The target is a type II toxin-antitoxin system HicA family toxin from Gammaproteobacteria.

Target sequence: MSANVKDVLQQLQGAGGSLRCDELRRLLETLGFEVRDGKKAGHKVVTHAGLPSFYSTSYTCGHGKNPEIKPAYVRNIRKMLEEREPELSQWLKGETS

Starting antibody Fv, numbered sequentially along each chain: VH: QVQLQESGPGLVKPSETLSLTCTVSGFSVTSHYLHWVRQAPGKGLEWLGVIFPDGLYEYNTPFTSRLTISVDTSKNQFSLKLSSVTAADTAVYYCARYDSFSFDHWGQGTLVTVSS VL: EIVLTQSPDFQSVTPKEKVTITCRASQSVLKHLHWYQQKPDQSPKLLIKHASKLESGIPSRFSGSGSGTDFTLTINSLEAEDAATYYCQQTVKFPVTFGQGTKLEIK

A model of the two together, with the target as the first chain:
């Protein structure tokens, strides 16, 4: 049904704690999230225009070109996606509740 | 009953700050995305910004330096401040709630005129 | 920024006729395209959400269709009370944007 959400979750699980910032950003963007820079260097703020129950979340990138993300942030993002998977899948298909 | 109601001064002098409050009932300001939209006389709808339940916000690009949206949970209200106003800021201002993937409830709107 | 372009800007219409208004998005908005009716001195009223879902209490003569970038609002048998300005809106991406509006008047 919403293969994109489940596919993203599988990719996050399969990363084994090794995921680069550009990869995470692209995965989130395929699900309709927007990623922008926060106030602190490397800080990223994640928002979504269309999820009624989602607020925001954040993560931090390390230094250098396309750094890796600490596994704890990947786990937090995965948990957020799991919790919101039904609503996000509905949003991606354009279905209403 | 879900309701939103804008309130504030109808006349603001140029260069001053436009300040509006949206009082909501039938739901908590902490449970929904809450938006401000305006409409200049005879013109279309222009989105100003949103505040999220956690107090984070997104503003439309032309307004990022002048706009502040905030929430007062104790009064179940959210607010708009627009600094350094000009005649171009004359408009009807609406607050609106995002629910079920659309703006399901709008306030009645309040006209703010920027004039000397 | 996603630009929504409506057509026509203005249309003078005869009661009982079928009216079609289009909205074109500069990039895909999936089905997150909504239609609002605004009568003079009133706030916008939600008619159609998610391209094609009729909002509760809206007459069945209104319908919507489309996905991606091309969307249509149809009024199958226009009534005098349908004279208003109609706006499309996308909610897929910030900033939230509206079409420029289509004003319908009765001949």
């Amino acid at each position: 049904m919403s293969a994109n959400v489940k596919d993203v979750l599988q990719q996050l699980q399969g990363a084994g704690g090794s995921l680069r910032c550009d990869e995470l950003r692209r995965l989130l963007e395929t699900l309709g999230f927007e990623v922008r820079d926060g106030k602190k260097a490397g800080h990223k703020v994640v928002t979504h225009a269309g999820l009624p129950s989602f607020y925001s979340t954040s993560y931090t990138c390390g230094h250098g070109k396309n750094p890796e993300i600490k596994p704890a942030y990947v786990r937090n993002i995965r948990k957020m996606l799991e919790e919101r998977e039904p609503e996000l899948s509905q949003w991606l298909k354009g279905e209403t509740s | 009953q879900v309701q939103l109601q804008e309130s504030g001064p109808g006349l603001v002098k140029p260069s001053e700050t436009l300040s509006l409050t949206c009082t909501v009932s039938g739901f908590s300001v902490t449970s929904h995305y809450l938006h401000w939209v305006r409409q200049a006389p005879g013109k279309g709808l222009e989105w100003l910004g949103v505040i999220f339940p956690d107090g984070l916000y997104e503003y439309n690009t032309p307004f990022t330096s002048r706009l502040t949206i905030s929430v007062d949970t104790s009064k179940n209200q959210f607010s708009l401040k627009l600094s350094s106003v000009t005649a171009a800021d004359t408009a009807v201002y609406y607050c609106a709630r995002y629910d079920s993937f659309s703006f399901d409830h709008w306030g009645q709107g309040t006209l703010v005129t920027v004039s000397s | 920024e996603i630009v929504l372009t409506q057509s026509p800007d203005f249309q003078s219409v005869t009661p009982k006729e079928k009216v079609t208004i289009t909205c074109r998005a500069s990039q895909s908005v999936l089905k997150h395209l909504h239609w609002y009716q605004q009568k003079p001195d009133q706030s916008p009223k939600l008619l159609i959400k998610h391209a094609s879902k009729l909002e509760s209490g809206i007459p069945s003569r209104f319908s919507g269709s489309g996905s991606g970038t091309d969307f249509t609002l149809t009024i199958n048998s226009l009534e005098a009370e349908d004279a208003a300005t109609y706006y499309c809106q996308q909610t897929v991406k910030f900033p939230v944007t509206f079409g420029q509006g289509t004003k319908l008047e009765i001949k």

All structures and effects on binding described here are computed predictions, not measurements.

## Variant 1: heavy-chain Y57W and Y98Q

According to the prediction, the heavy-chain Y57W/Y98Q variant binds worse than its parent, the starting design. In the parent, Y57 in CDR-H2 grazes target R36, while Y98 in CDR-H3 rests on target G50 and hydrogen-bonds to its backbone. The variant cannot be placed reliably, so the cause is unclear, although Y98 has more contact to lose.

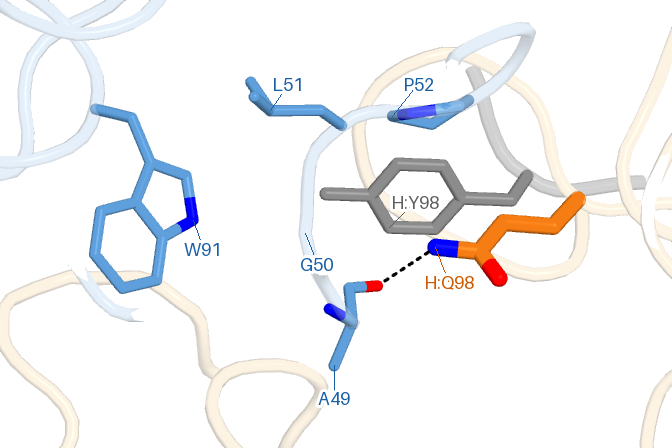
Heavy-chain Y98Q, with the old side chain in gray, the new one in orange, and target residues including G50 and P52 in blue. Each close-up shows one of several predicted models, with close polar atoms joined by dashes; the discussion ignores those that don't recur across predictions.

## Variant 2: heavy-chain Y33N

Heavy-chain Y33N, in CDR-H1, improves predicted binding. The tyrosine packs against target A49 and F54 and hydrogen-bonds to the target backbone at H48, L51 and F54. Asparagine keeps the last two bonds and both packs against and bonds to target S53.

Nearby, heavy-chain F52, L56 and E58 gain contacts with target F54, V45 and T47, respectively. The compact amide may satisfy the loop's backbone while letting CDR-H2 settle closer. This variant becomes the parent.

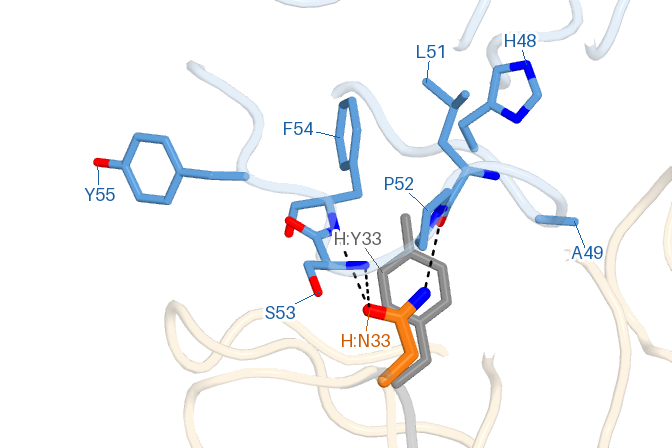
Heavy-chain Y33N beside target H48, L51, S53 and F54.

## Variant 3: light-chain F94I

Light-chain F94I is expected to perform far worse than the parent. F94, in CDR-L3, lies against target E34, H48 and A49, and its backbone hydrogen-bonds to E34. No dependable pose emerges with isoleucine, whose branched side chain may be a poor substitute for a flat ring here.

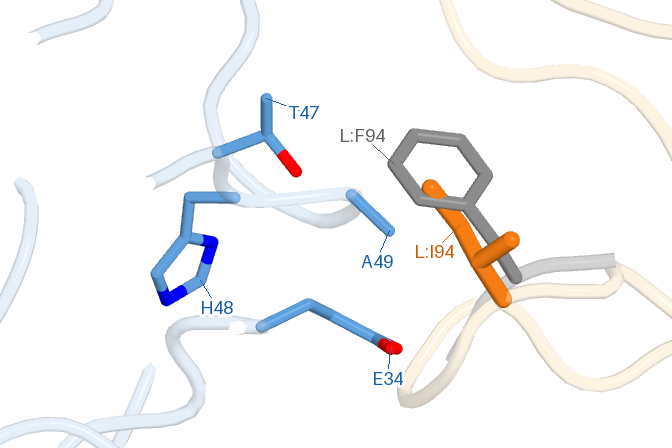
Light-chain F94I with target E34, H48 and A49.

## Variant 4: light-chain L30F and F94K

In the prediction, the light-chain L30F/F94K variant binds far worse than the parent. L30, in CDR-L1, only brushes target W91 and L92, whereas F94K replaces a well-packed ring with a flexible, charged chain. Losing that ring again is a plausible cause, but the pose is uncertain and L30F may contribute.

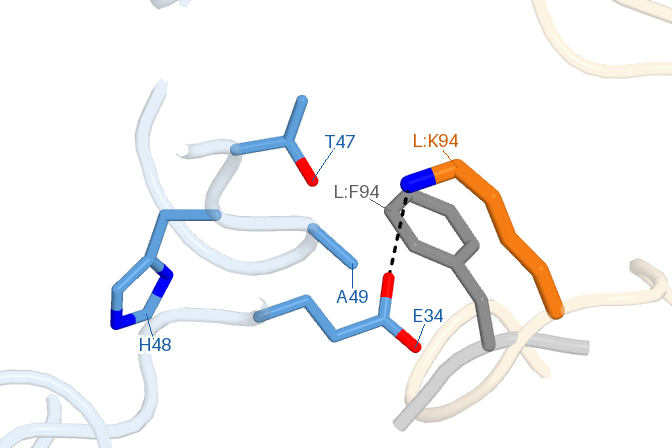
Light-chain F94K near target E34, H48 and A49.

## Variant 5: heavy-chain E58L and D99G

The computed effect of heavy-chain E58L with D99G is better binding. In CDR-H2, E58 forms a salt bridge with target R36 and a hydrogen bond with target T47. Leucine gives up both but still packs against R36, whose long side chain offers nonpolar surface. In CDR-H3, D99 has no stable contact, and glycine just reaches target P52.

Light-chain H50 gains a hydrogen bond to target T96, while heavy-chain Y57 loses its backbone bond to target R36 and light-chain F94 loses some packing. These contacts do not readily explain the gain, though shedding two carboxylates may lower the cost of displacing water. Both mutations are carried forward.

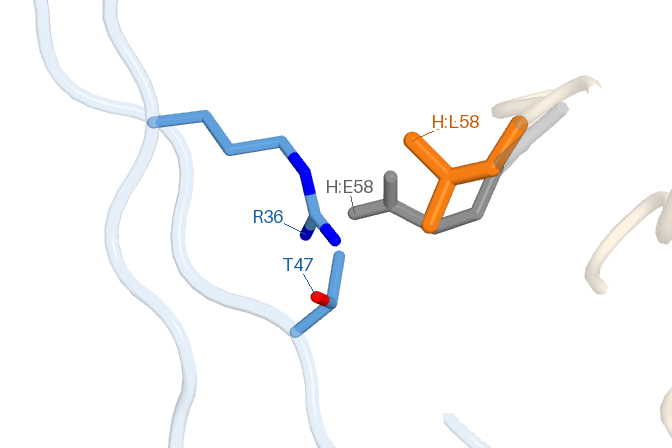
Heavy-chain E58L with target R36 and T47.

## Variant 6: heavy-chain D54G

Heavy-chain D54G is predicted to perform on par with the parent. D54, in CDR-H2, packs against target Y55 and hydrogen-bonds to target S56, while glycine makes no lasting contact. Those bonds may be worth little more than the bonds to water they replace. The parent keeps D54.

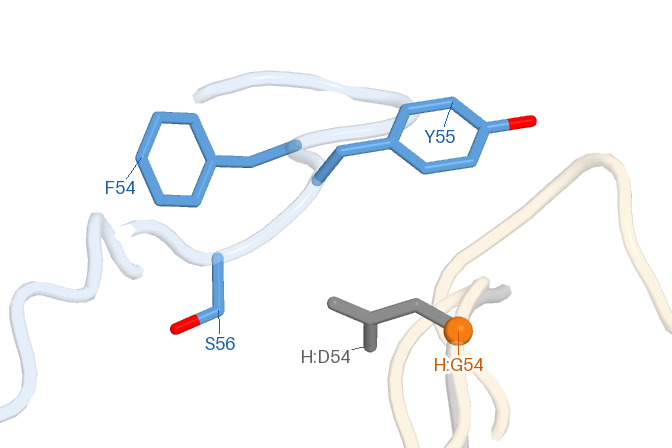
Heavy-chain D54G beside target F54, Y55 and S56.

## Variant 7: heavy-chain D54Y and light-chain K53L

As modelled, the variant with heavy-chain D54Y and light-chain K53L binds worse than the parent. Tyrosine stays against target Y55 but drops the bonds to target S56. In CDR-L2, leucine loses the lysine's hydrogen bond to the backbone of target T96. Since D54G shows the S56 bonds to be dispensable, tyrosine's bulk or the missing lysine is the likelier cause.

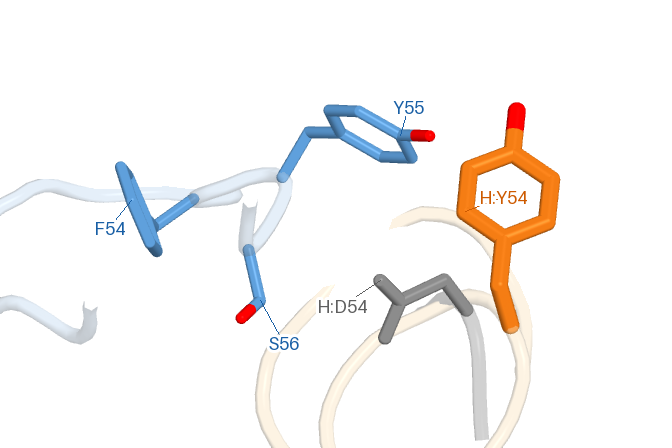
Heavy-chain D54Y with target F54, Y55 and S56.

## Variant 8: heavy-chain G99P and light-chain V92L

Heavy-chain G99P with light-chain V92L sharply reduces predicted binding. In the parent, G99 skims target P52, and V92 in CDR-L3 sits against target W91. Proline could distort CDR-H3 and leucine could crowd the tryptophan, but without a trustworthy pose both ideas remain conjecture.

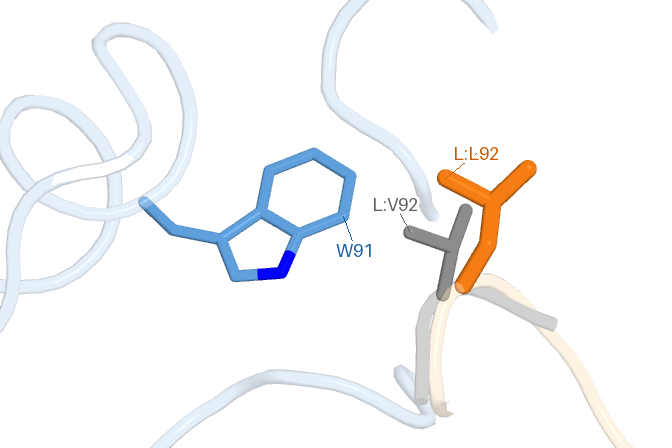
Light-chain V92L next to target W91.

## Variant 9: heavy-chain S102L and light-chain K31N

The variant with heavy-chain S102L and light-chain K31N is expected to outperform the parent. In CDR-L1, K31 hardly meets target G94, whereas asparagine packs against it and hydrogen-bonds to its backbone. A short amide suits the accessible backbone of a glycine. Position 102, in CDR-H3, has no stable target contact before or after, but could act through loop shape. Both mutations join the parent.

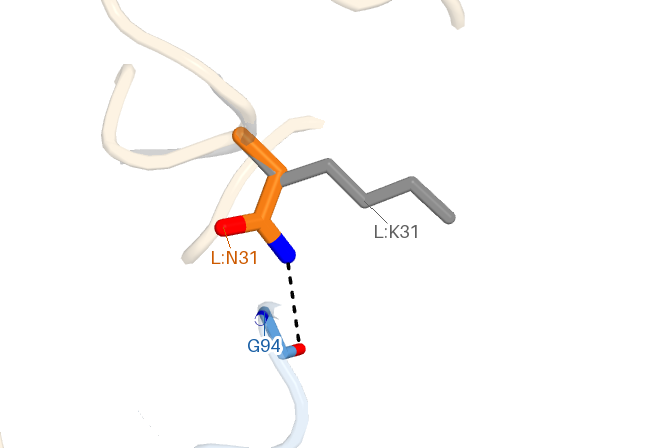
Light-chain K31N beside target G94.

## Variant 10: heavy-chain L56S and light-chain N31K

The prediction has the variant with heavy-chain L56S and light-chain N31K binding far worse than the parent. In CDR-H2, serine loses the leucine's hydrophobic contact with target V45 and only grazes target S56. Restoring lysine removes the bond to target G94. Heavy-chain D54 and F101 also lose contacts, suggesting that the interface loosens in several places.

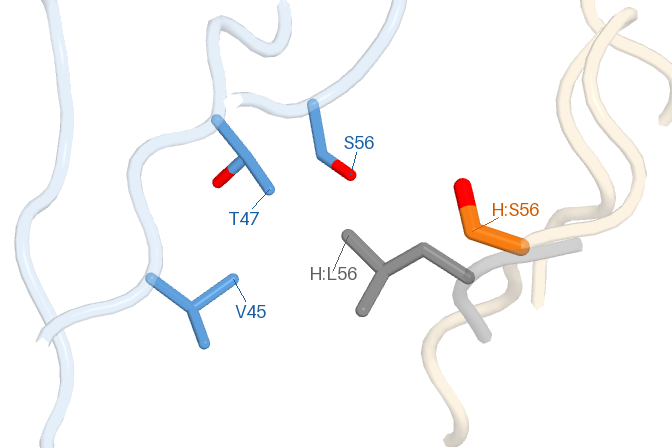
Heavy-chain L56S with target V45, T47 and S56.

## Variant 11: heavy-chain F52Y

The modelled effect of heavy-chain F52Y is weaker binding than the parent's. F52, in CDR-H2, packs against target T47 and Y55, but tyrosine keeps only the Y55 contact. The added hydroxyl probably lacks room or a polar partner, shifting the ring.

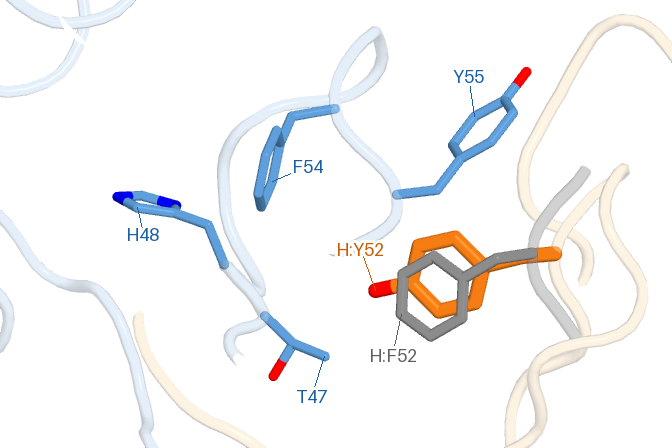
Heavy-chain F52Y near target T47 and Y55.

## Variant 12: heavy-chain P53T and L58W

The heavy-chain P53T/L58W variant, altered twice in CDR-H2, is predicted to perform far worse than the parent. Threonine trades the proline's contact with target Y55 for packing at target S53 and a bond to the backbone of target F54. Tryptophan keeps target R36 but touches target E34 instead of T47.

Light-chain F94 loses its backbone bond to that same E34, and heavy-chain F101 leaves target T96. The large indole may intrude on the light chain's site, although losing proline's rigidity could also matter.

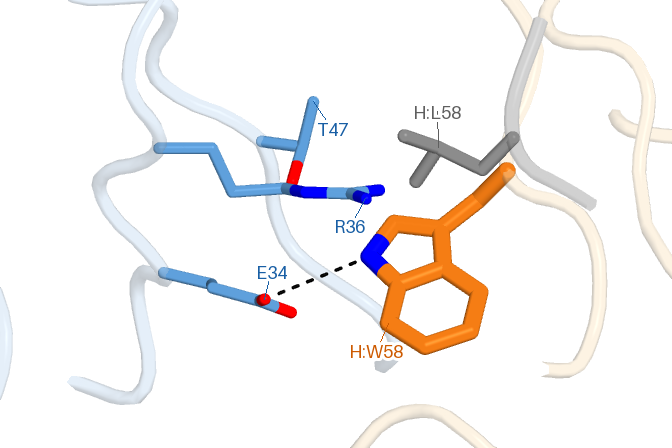
Heavy-chain L58W with target E34, R36 and T47.

## Variant 13: heavy-chain F52P and G99P

According to the prediction, the heavy-chain F52P/G99P variant binds far worse than the parent. It removes the ring against target T47 and Y55 and the flexible glycine near target P52, and yields no reliable complex. Proline restricts the backbone and cannot donate a hydrogen bond, so either loop may be misshapen.

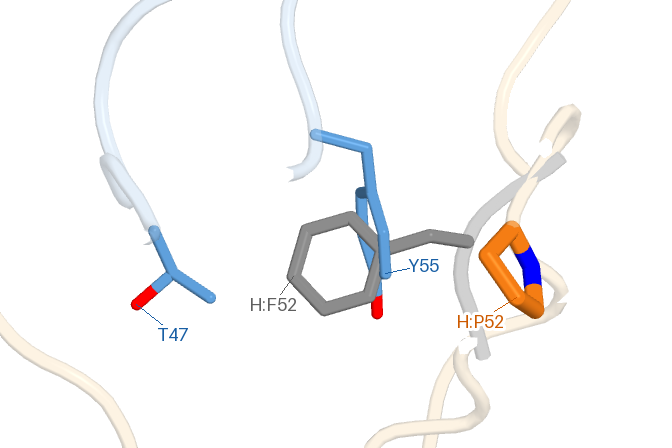
Heavy-chain F52P beside target T47 and Y55.

## Variant 14: heavy-chain S100T and light-chain F94M

Heavy-chain S100T with light-chain F94M reduces predicted binding relative to the parent. Methionine preserves the backbone bond to target E34 and the packing against target A49. In CDR-H3, position 100 shifts its faint contact from target P52 and T96 to S97, and heavy-chain S31 gains a bond to target S53. The contacts leave this decline unexplained.

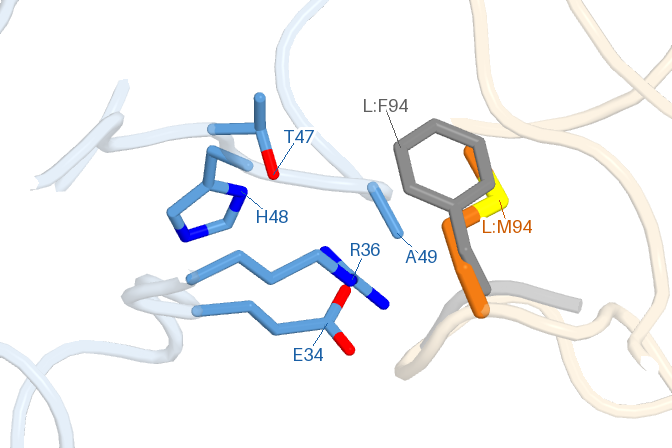
Light-chain F94M near target E34 and A49.

## Variant 15: heavy-chain Y98I

Heavy-chain Y98I is expected to perform worse than the parent. Isoleucine still packs against target G50 and P52, but its side chain cannot hydrogen-bond to the G50 backbone as tyrosine does. Hydrophobic contact alone seems to be an incomplete replacement.

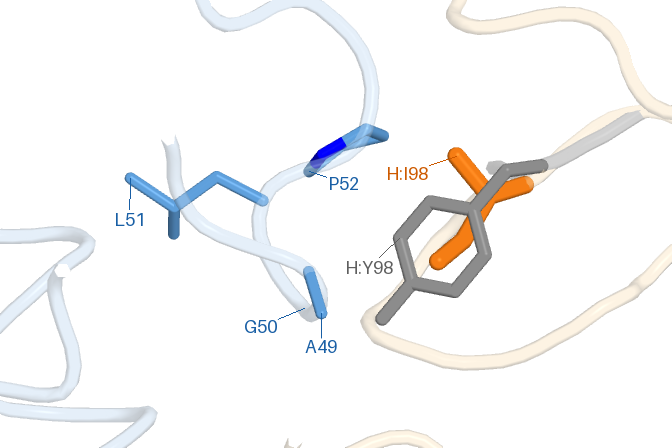
Heavy-chain Y98I with target G50 and P52.

## Variant 16: heavy-chain F101Q and light-chain L30M

As computed, the variant with heavy-chain F101Q and light-chain L30M binds worse than the parent. F101, in CDR-H3, spans target P52, E87, Q90, W91 and T96. Glutamine retains only W91 and adds a bond to the backbone of target E95. Light-chain position 30 touches target W91 either way, so the lost aromatic packing is the more likely, though unproven, cause.

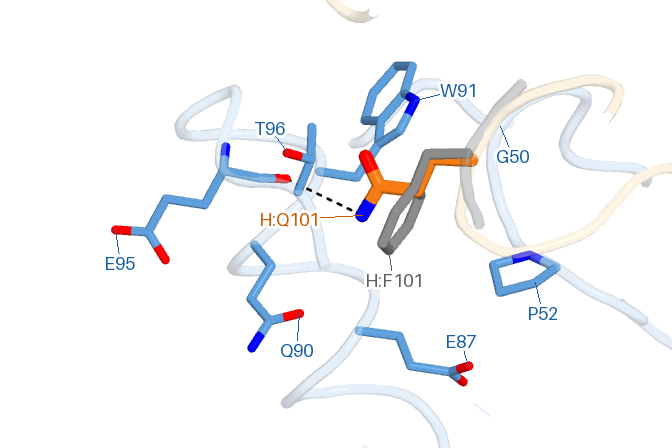
Heavy-chain F101Q among target P52, E87, Q90, W91, E95 and T96.

## What the predictions favor

The best design is variant 9, which is predicted to bind far better than the start. It carries heavy-chain Y33N, E58L, D99G and S102L, and light-chain K31N.

Final sequence: VH: QVQLQESGPGLVKPSETLSLTCTVSGFSVTSHNLHWVRQAPGKGLEWLGVIFPDGLYLYNTPFTSRLTISVDTSKNQFSLKLSSVTAADTAVYYCARYGSFLFDHWGQGTLVTVSS VL: EIVLTQSPDFQSVTPKEKVTITCRASQSVLNHLHWYQQKPDQSPKLLIKHASKLESGIPSRFSGSGSGTDFTLTINSLEAEDAATYYCQQTVKFPVTFGQGTKLEIK

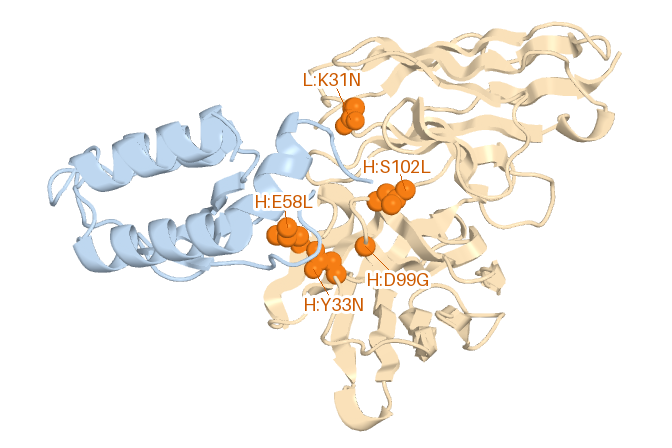
The final complex, with the target in pale blue, the binder in pale orange, and side chains that differ from the start as orange spheres.

The predictions favor aromatic residues at the main packing sites: heavy-chain F52 against target T47 and Y55, heavy-chain Y98 bonded to target G50, heavy-chain F101 across target P52 and W91, and light-chain F94 at target E34 and A49. Light-chain L30, H32 and V92 also gather around target W91.

Beside the target's loop backbones, they favor short amides. Asparagine at heavy-chain 33 helps on its own, although its contacts are not evident in the final model, and asparagine at light-chain 31 belongs to a favorable pair. Leucines at heavy-chain 56 and 58 appear to suit target V45, R36 and T47, also on evidence from paired mutations. Heavy-chain 54 can do without its side chain.

The predictions argue against replacing the key rings, adding a hydroxyl to heavy-chain F52 and, less certainly, introducing proline at heavy-chain 52 or 99 or extra bulk at heavy-chain 58 or light-chain 92.